# Reading a minibinder interface on a DNA repair methyltransferase

The target is a methylated-DNA--protein-cysteine methyltransferase from Petrotogaceae, a member of a family that repairs DNA by moving an alkyl group from guanine onto one of its own cysteines.

Target sequence: MKTILSTDPGDIVIHIEGEKIVKIEFAKIKTSQIYDDKSKKFYDIIYSFLFGKLERVPITCFDMPGKTHFAKKVYNYLYMTEKGTVISYKELAQKVGNEKAYRVVGNLMKNNPLPIIIPCHRVIKSNGELGNFTPGIEWKEYLLNLEKYSIRR

Starting binder, 65 residues: MYFFTSKEIKEIYKELKKSKVKPIGEDKSGSKKYKIKDNKGRNLEVWILKDKDGEELVANIKIIN

Structure prediction before any mutation:
Amino acid sequence: MKTILSTDPGDIVIHIEGEKIVKIEFAKIKTSQIYDDKSKKFYDIIYSFLFGKLERVPITCFDMPGKTHFAKKVYNYLYMTEKGTVISYKELAQKVGNEKAYRVVGNLMKNNPLPIIIPCHRVIKSNGELGNFTPGIEWKEYLLNLEKYSIRR
Amino acid sequence: MYFFTSKEIKEIYKELKKSKVKPIGEDKSGSKKYKIKDNKGRNLEVWILKDKDGEELVANIKIIN
Repeated sequence: MKTILSTDPGDIVIHIEGEKIVKIEFAKIKTSQIYDDKSKKFYDIIYSFLFGKLERVPITCFDMPGKTHFAKKVYNYLYMTEKGTVISYKELAQKVGNEKAYRVVGNLMKNNPLPIIIPCHRVIKSNGELGNFTPGIEWKEYLLNLEKYSIRR
Repeated sequence: MYFFTSKEIKEIYKELKKSKVKPIGEDKSGSKKYKIKDNKGRNLEVWILKDKDGEELVANIKIIN
């Protein structure tokens, strides 16, 4: 089951299985939506997170991703960061107890199945550059702007 | 850093409802904050978000000292 949240850069596709958001994708082309009452709940939660007062997607709405203990620690730490803040790949690795693993952190950001919920868009380079973002850098800029982070030029 | 599983979240929610404690605060999201002690003796802060249909969701849980 899926629901679609349209934004200026494109569509956010929210995939739902049972009572959980299991995947979030970014699409440049509008897709057909199958609506039901359950998908509307998750649409409203993501909408309120992006545009409203919701500070974090409730932990009951998803399962913390990560195939290893380190990955789960990285994603959980990132989940707990605040809107409008950023952290470097190296700092994130350090905070979860292995600063030498910043390349692994980079791969975890690239392979994040739940962007937005696990806010990989907040992870930037130590020099202040945004770095890459798998859906495209315009999405990273958009998400940071929604959170009122001033992107340096 | 402690990560709560879905099973633990459900158990903590049940403990919160049994305790009948009153909320001690509210965050900017409108989530109400509760303080409880779980069945493992841990002191927890639990945030409950009520959606527009009145359904309660566990927004967050923190272990406190």

The site centers on the target's Pro58, Ile59 and Thr60. Around them lie a loop spanning Lys53 to Glu55, a helix carrying Lys72, Asn76 and Met80, and charged residues such as Lys20, Lys41 and Asp63. The binder meets this surface with its fourth strand, its N-terminus, its first helix and a loop.

All the structures and binding effects here are computed, and none has been measured. Each mutant is compared with its parent, the best design up to that point.

## 1. K37T

Could K37T weaken the interaction with the target? Probably not, as predicted binding stays about the same.

The binder's Lys37 sits on the second strand, and neither it nor threonine makes a lasting contact with the target. Elsewhere, the binder's Met1 slips off target Lys73 at no apparent cost. The parent stays.

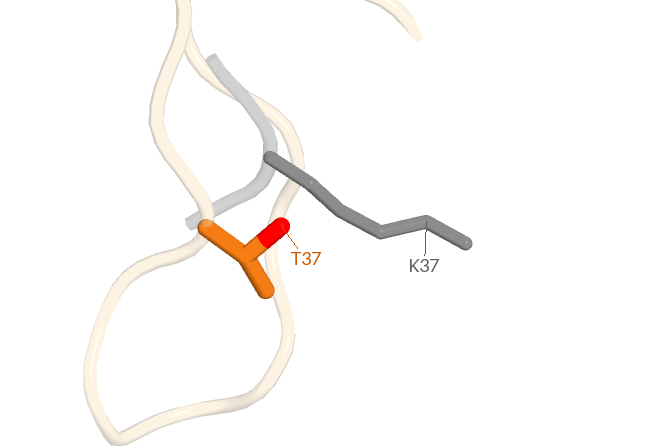
K37T, with no target residue near enough to draw; close-ups show the old side chain in gray, the new one in orange and target residues in blue. In every panel, a dashed line is a polar contact in that particular model; only those that persist from model to model count as bonds in the text.

## 2. I9L

True or false: I9L would outperform its parent. False, it is predicted to bind less well.

Ile9, in the binder's first helix, rests against target Ile59. With leucine, the complex can no longer be modelled with confidence. The two side chains are equally large and greasy but branch at different carbons, so shape probably matters here. Ile9 stays.

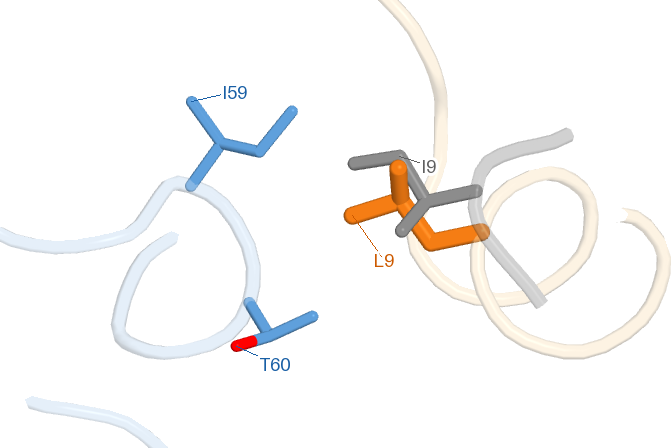
I9L beside target Ile59 and Thr60.

## 3. L49V/L57I

Does L49V/L57I tend to improve or spoil binding? It is predicted to spoil it badly.

The binder's Leu49, on the third strand, only grazes target Leu54 and Pro58, while its Leu57, on the fourth, lies against target Pro58 and Thr60. The mutant has no reliable placement. Both replacements branch close to the backbone and may fit poorly, but their effects cannot be separated. Neither is kept.

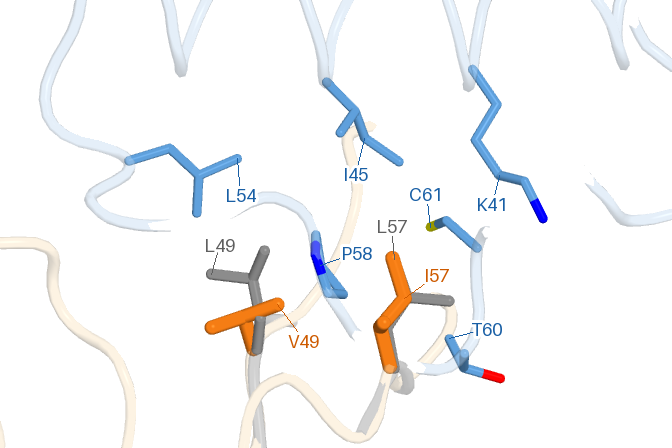
L49V/L57I laid onto the parent's pose, near target Leu54, Pro58 and Thr60.

## 4. V58R

Could V58R weaken the interaction? Yes, and the predicted loss is large.

The binder's Val58 lies on the fourth strand, where its backbone hydrogen-bonds to those of target Ile59 and Thr60 and its side chain touches Ile59. Arginine leaves the docking uncertain. A long, charged side chain is probably hard to accommodate where two backbones come so close. Valine stays.

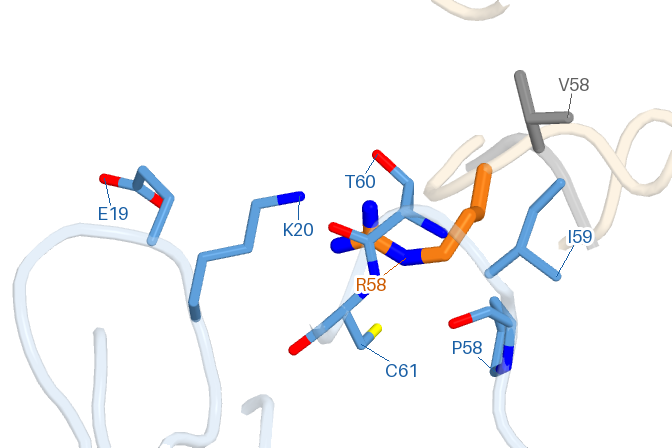
V58R laid onto the parent's pose, near target Pro58, Ile59 and Thr60.

## 5. F3Y

True or false: F3Y would bind better than its parent. True, according to the prediction.

Phe3, in the binder's N-terminal loop, leans on target Asn76, whereas tyrosine leans on target Lys72. It keeps the ring and adds a hydroxyl, which may suit this polar surface.

The binder's Val58 also gains packing against target Thr60, and its Ala59 gains a backbone hydrogen bond to target Tyr79. Its Met1 and Leu57 lose touch with target Lys73 and Thr60, respectively. F3Y becomes the parent.

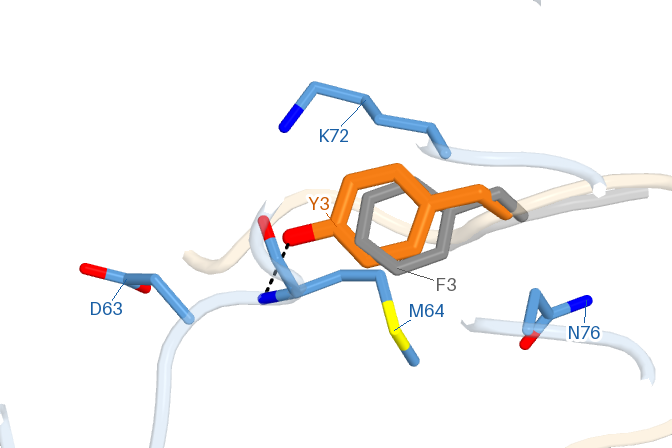
F3Y with target Lys72 and Asn76.

## 6. N60S

Is N60S likely to help or hurt binding? It is expected to hurt.

Asn60, on the binder's fourth strand, sits against target Met80. Serine loses that contact and merely brushes target Ile59. Both residues are polar, so the likely problem is that serine is too short to reach the methionine. Asn60 stays.

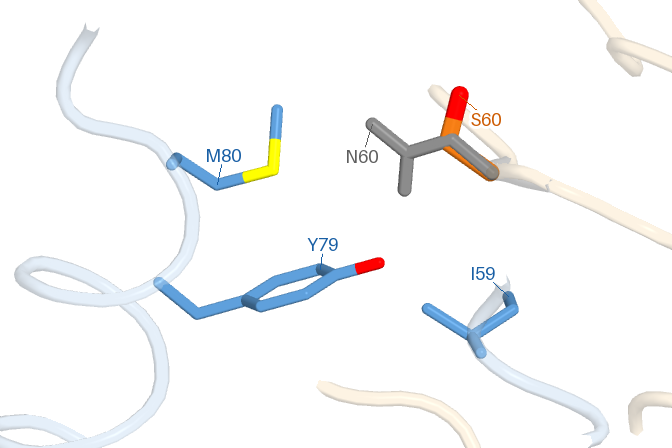
N60S near target Ile59, Tyr79 and Met80.

## 7. L57A

Could L57A loosen the binder's hold? Yes, it is predicted to weaken it sharply.

In this parent, the binder's Leu57 covers target Pro58. Alanine cuts the side chain back to a methyl group, and no dependable binding mode emerges. Nonpolar contact with the proline ring appears to be an important support, so the leucine remains.

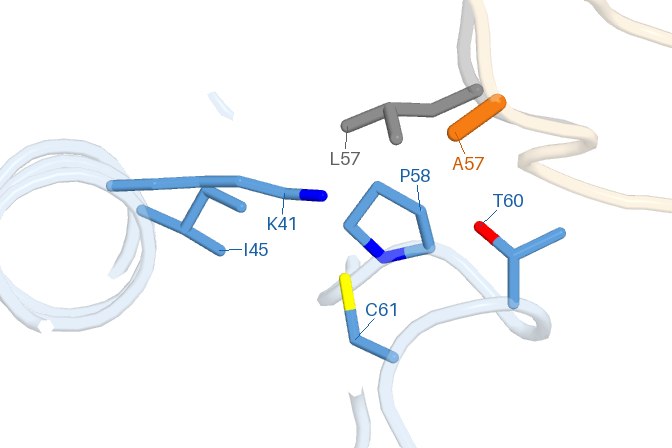
L57A laid onto the parent's pose, near target Pro58 and Thr60.

## 8. I9M/L57I

True or false: I9M/L57I would beat its parent. False, its predicted binding is far worse.

The binder's Ile9 and Leu57 touch neighboring target residues, Ile59 and Pro58. Both replacements are hydrophobic, yet the mutant cannot be placed with any certainty. Either could be responsible, but greasiness alone does not seem to satisfy this patch. The parent stands.

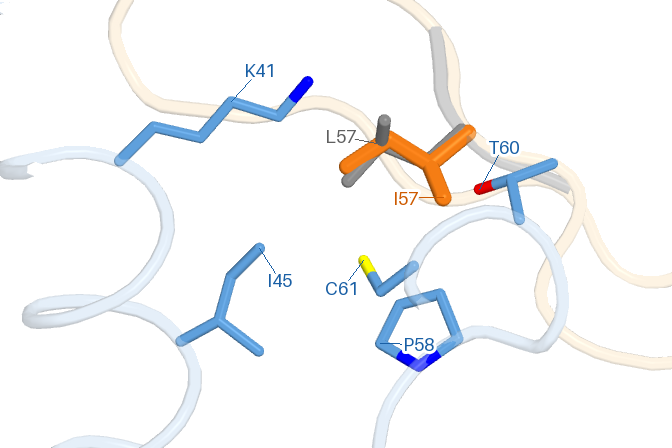
The L57I mutation laid onto the parent's pose, near target Pro58 and Thr60.

## 9. S29R/N60R

Does S29R/N60R improve or spoil binding? The prediction is that it spoils it severely.

Ser29, in a binder loop, hydrogen-bonds to the backbone of target Lys53 and Glu55 and nestles against target Leu54. The binder's Asn60 contacts target Met80. With both arginines, the modelled complex is unreliable. Arginine may be too big for the serine's niche, though the change at position 60 could matter as much. Both are dropped.

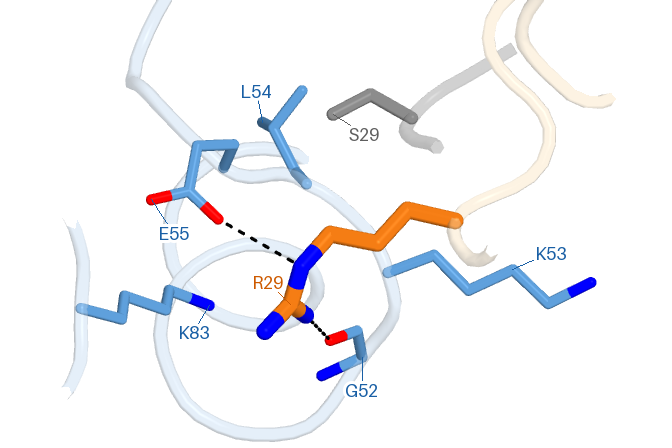
The S29R mutation beside target Lys53, Leu54 and Glu55.

## 10. D51L

Could D51L weaken the interaction? That is unlikely, as it is predicted to strengthen it greatly.

Asp51, on the binder's third strand, hardly reaches target Lys41, while leucine packs against it. An acid might look like the natural partner, but lysine also has a long hydrocarbon stem, which probably suits the leucine.

The binder's Leu57 regains target Thr60, and its Val58 trades packing on that threonine for another hydrogen bond from its backbone. A salt bridge between binder Lys52 and target Asp44 disappears. D51L is carried forward.

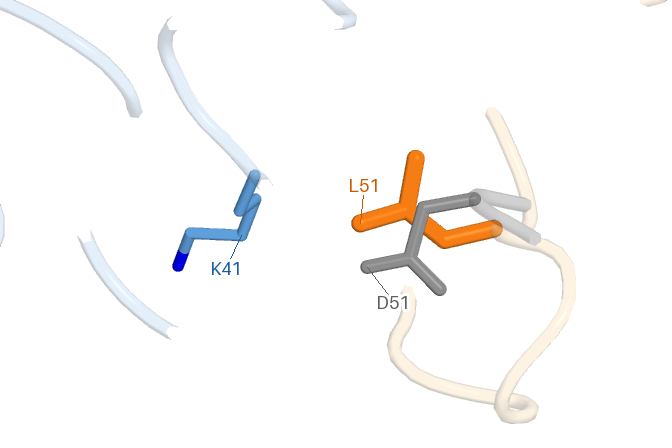
D51L next to target Lys41.

## 11. K37T

True or false: K37T would outperform the parent that now carries F3Y/D51L. False, the two are predicted to roughly tie.

As before, neither lysine nor threonine at binder position 37 engages the target steadily, which probably explains why losing the charge matters so little. The parent is unchanged.

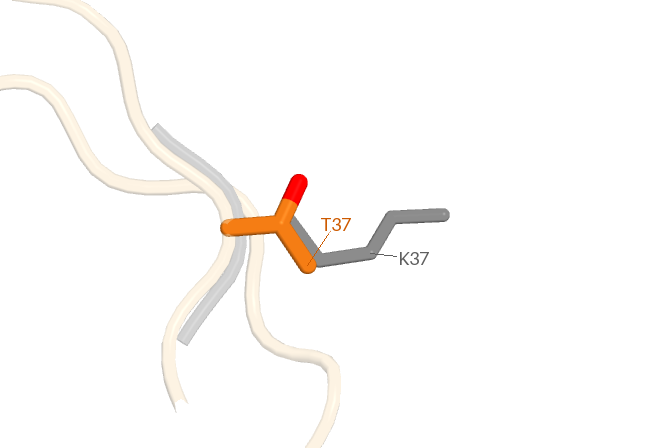
K37T, with no target residue close enough to show.

## 12. L57V

Is L57V likely to improve or spoil binding? It is predicted to make it much worse.

The binder's Leu57 spans target Pro58 and Thr60. Valine is shorter and branches earlier, and it leaves the binder's position in doubt. Together with the alanine result, this suggests that the site needs leucine's reach, and the isoleucine double mutants hint that its shape counts too. Leu57 stays.

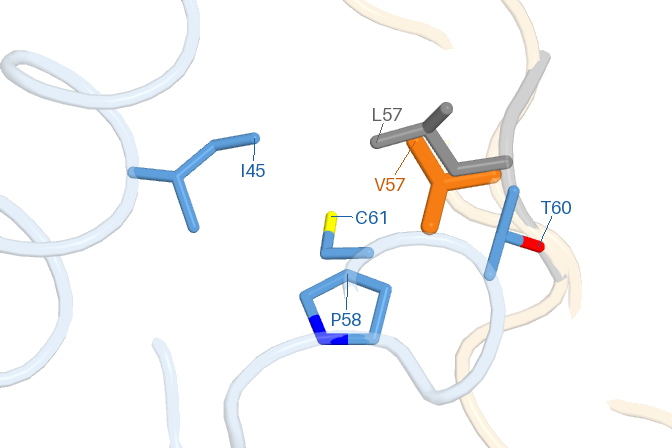
L57V laid onto the parent's pose, near target Ile45, Pro58 and Thr60.

## 13. T5E/E45A

Could T5E/E45A weaken the interaction? Probably not, since predicted binding improves.

Thr5, in the binder's N-terminal loop, has no stable target contact, and glutamate there just skims target Lys72. Binder position 45, on the third strand, makes no steady contact as either glutamate or alanine. Attraction to the lysine may help, but the contacts explain little, and neither mutation can be credited alone. Both join the parent.

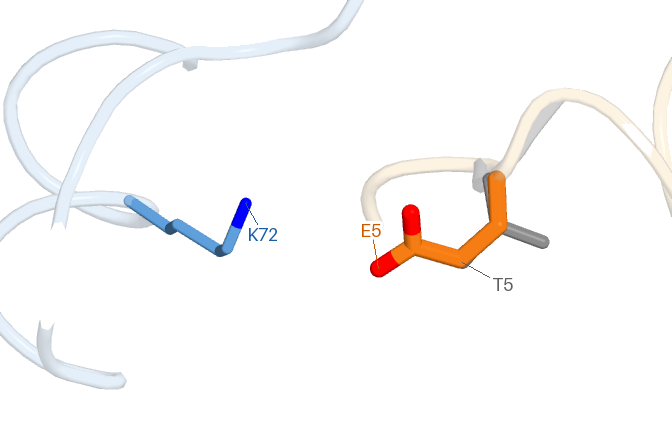
The T5E mutation near target Lys72.

## 14. L49V/V58W

True or false: L49V/V58W would bind better than its parent. False, it is expected to fall far behind.

The binder's Leu49 sits at the fringe of target Leu54 and Pro58, while its Val58 is hydrogen-bonded through the backbone to target Ile59 and Thr60. The mutant yields no trustworthy complex. Tryptophan may crowd the backbones apart, as arginine might have, but L49V could also contribute. Neither is kept.

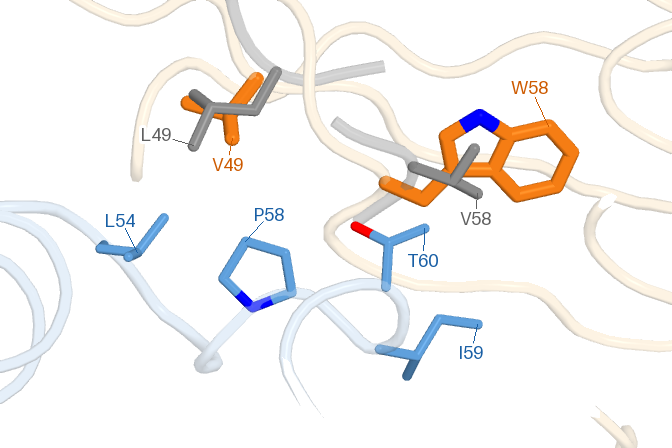
L49V/V58W near target Leu54, Pro58, Ile59 and Thr60.

## 15. Y3Q/I61L

Does Y3Q/I61L help or harm binding? It is predicted to do serious harm.

In this parent, the binder's Tyr3 lies against target Lys72 and Asn76. Glutamine only lightly touches these and target Met64. At binder position 61, on the fourth strand, leucine contacts target Ile59 just as isoleucine does.

The binder's Leu57 and Lys62 also lose target Thr60 and Met80, respectively. Its Val58 gains packing on Thr60, and its Glu55 moves away from the like-charged target Glu19. The missing ring is a plausible cause of the decline, though I61L cannot be cleared. The parent stays.

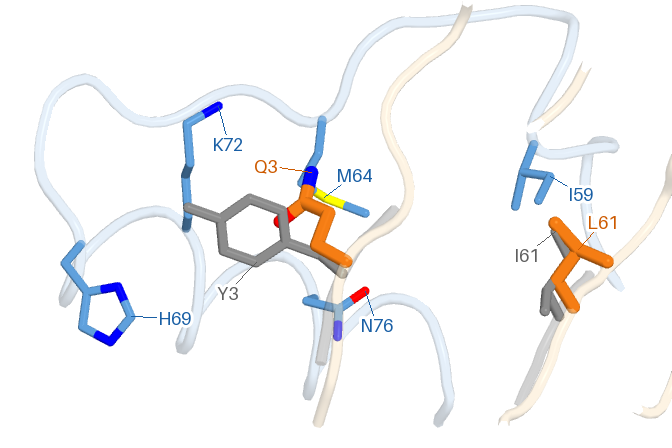
Y3Q/I61L with target Ile59, Met64, Lys72 and Asn76.

## 16. I24V

Could I24V weaken the interaction? Not appreciably, as computed binding is similar.

Position 24, on the binder's first strand, makes no persistent target contact as either isoleucine or valine. The binder's Lys62 lets go of target Met80, which suggests that this contact is a minor one. The parent is retained.

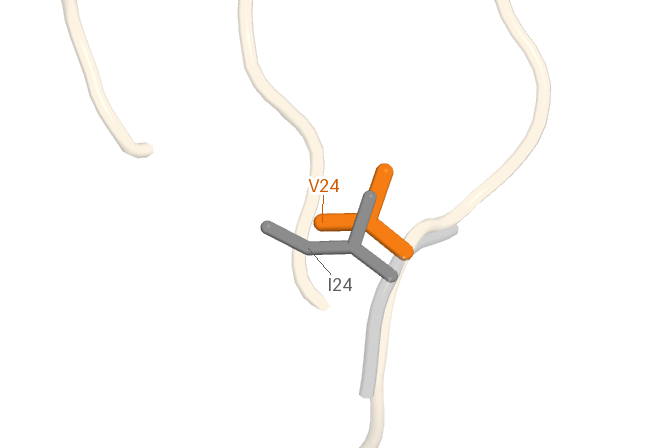
I24V, with no target residue within drawing range.

## 17. S6H

True or false: S6H would outperform its parent. False, it is predicted to underperform.

Ser6, in the binder's first helix, hydrogen-bonds to target Lys20 and Asp63. Histidine keeps the bond to Lys20 and adds packing against target Lys20 and Thr60, but loses the bond to Asp63. A small hydroxyl bridging the charged residues seems to be worth more than the added surface. Serine stays.

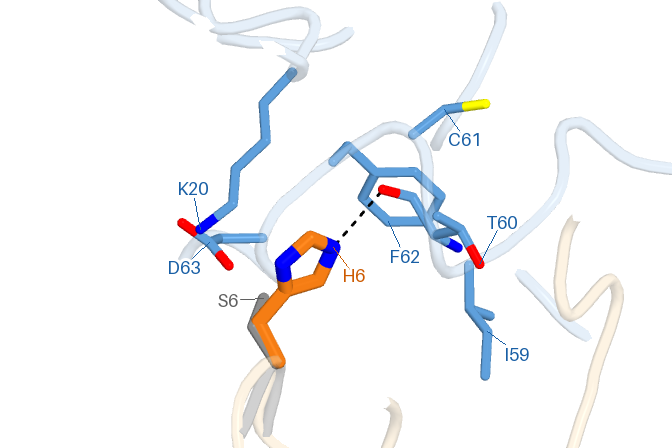
S6H among target Lys20, Thr60 and Asp63.

## What this target wants from a binder

The best design carries F3Y/T5E/E45A/D51L. It is predicted to bind far better than the starting design, with a confidently modelled interface.

Final binder: MYYFESKEIKEIYKELKKSKVKPIGEDKSGSKKYKIKDNKGRNLAVWILKLKDGEELVANIKIIN

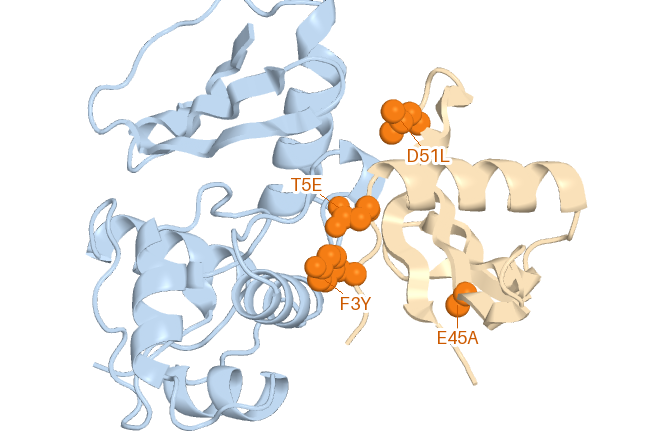
The final complex, with the target in pale blue, the binder in pale orange and the side chains that differ from the start as orange spheres.

The predictions favor a binder whose fourth strand lies tight against the target, with its Val58 and Ala59 hydrogen-bonding through the backbone to the target's Ile59 and Thr60 segment. Around that, they favor closely fitted hydrophobic side chains: binder Leu57 over target Pro58 and Thr60, and binder Ile9, Val58 and Ile61 around target Ile59.

At the edges, they favor leucine at binder position 51 against target Lys41, tyrosine at 3 against target Lys72 and Asn76, and asparagine at 60 reaching target Met80. Small hydrogen-bonding side chains fit at binder position 6, between target Lys20 and Asp63, and apparently at 29, against the target's Lys53 to Glu55 loop. T5E/E45A helps as a pair, for unclear reasons.

The predictions argue against shortening binder residues 57 or 60, putting bulk at 58 or 6, and assuming that leucine can stand in for isoleucine at 9. The mild changes at binder positions 24 and 37, which make no steady contact, leave predicted binding about where it was.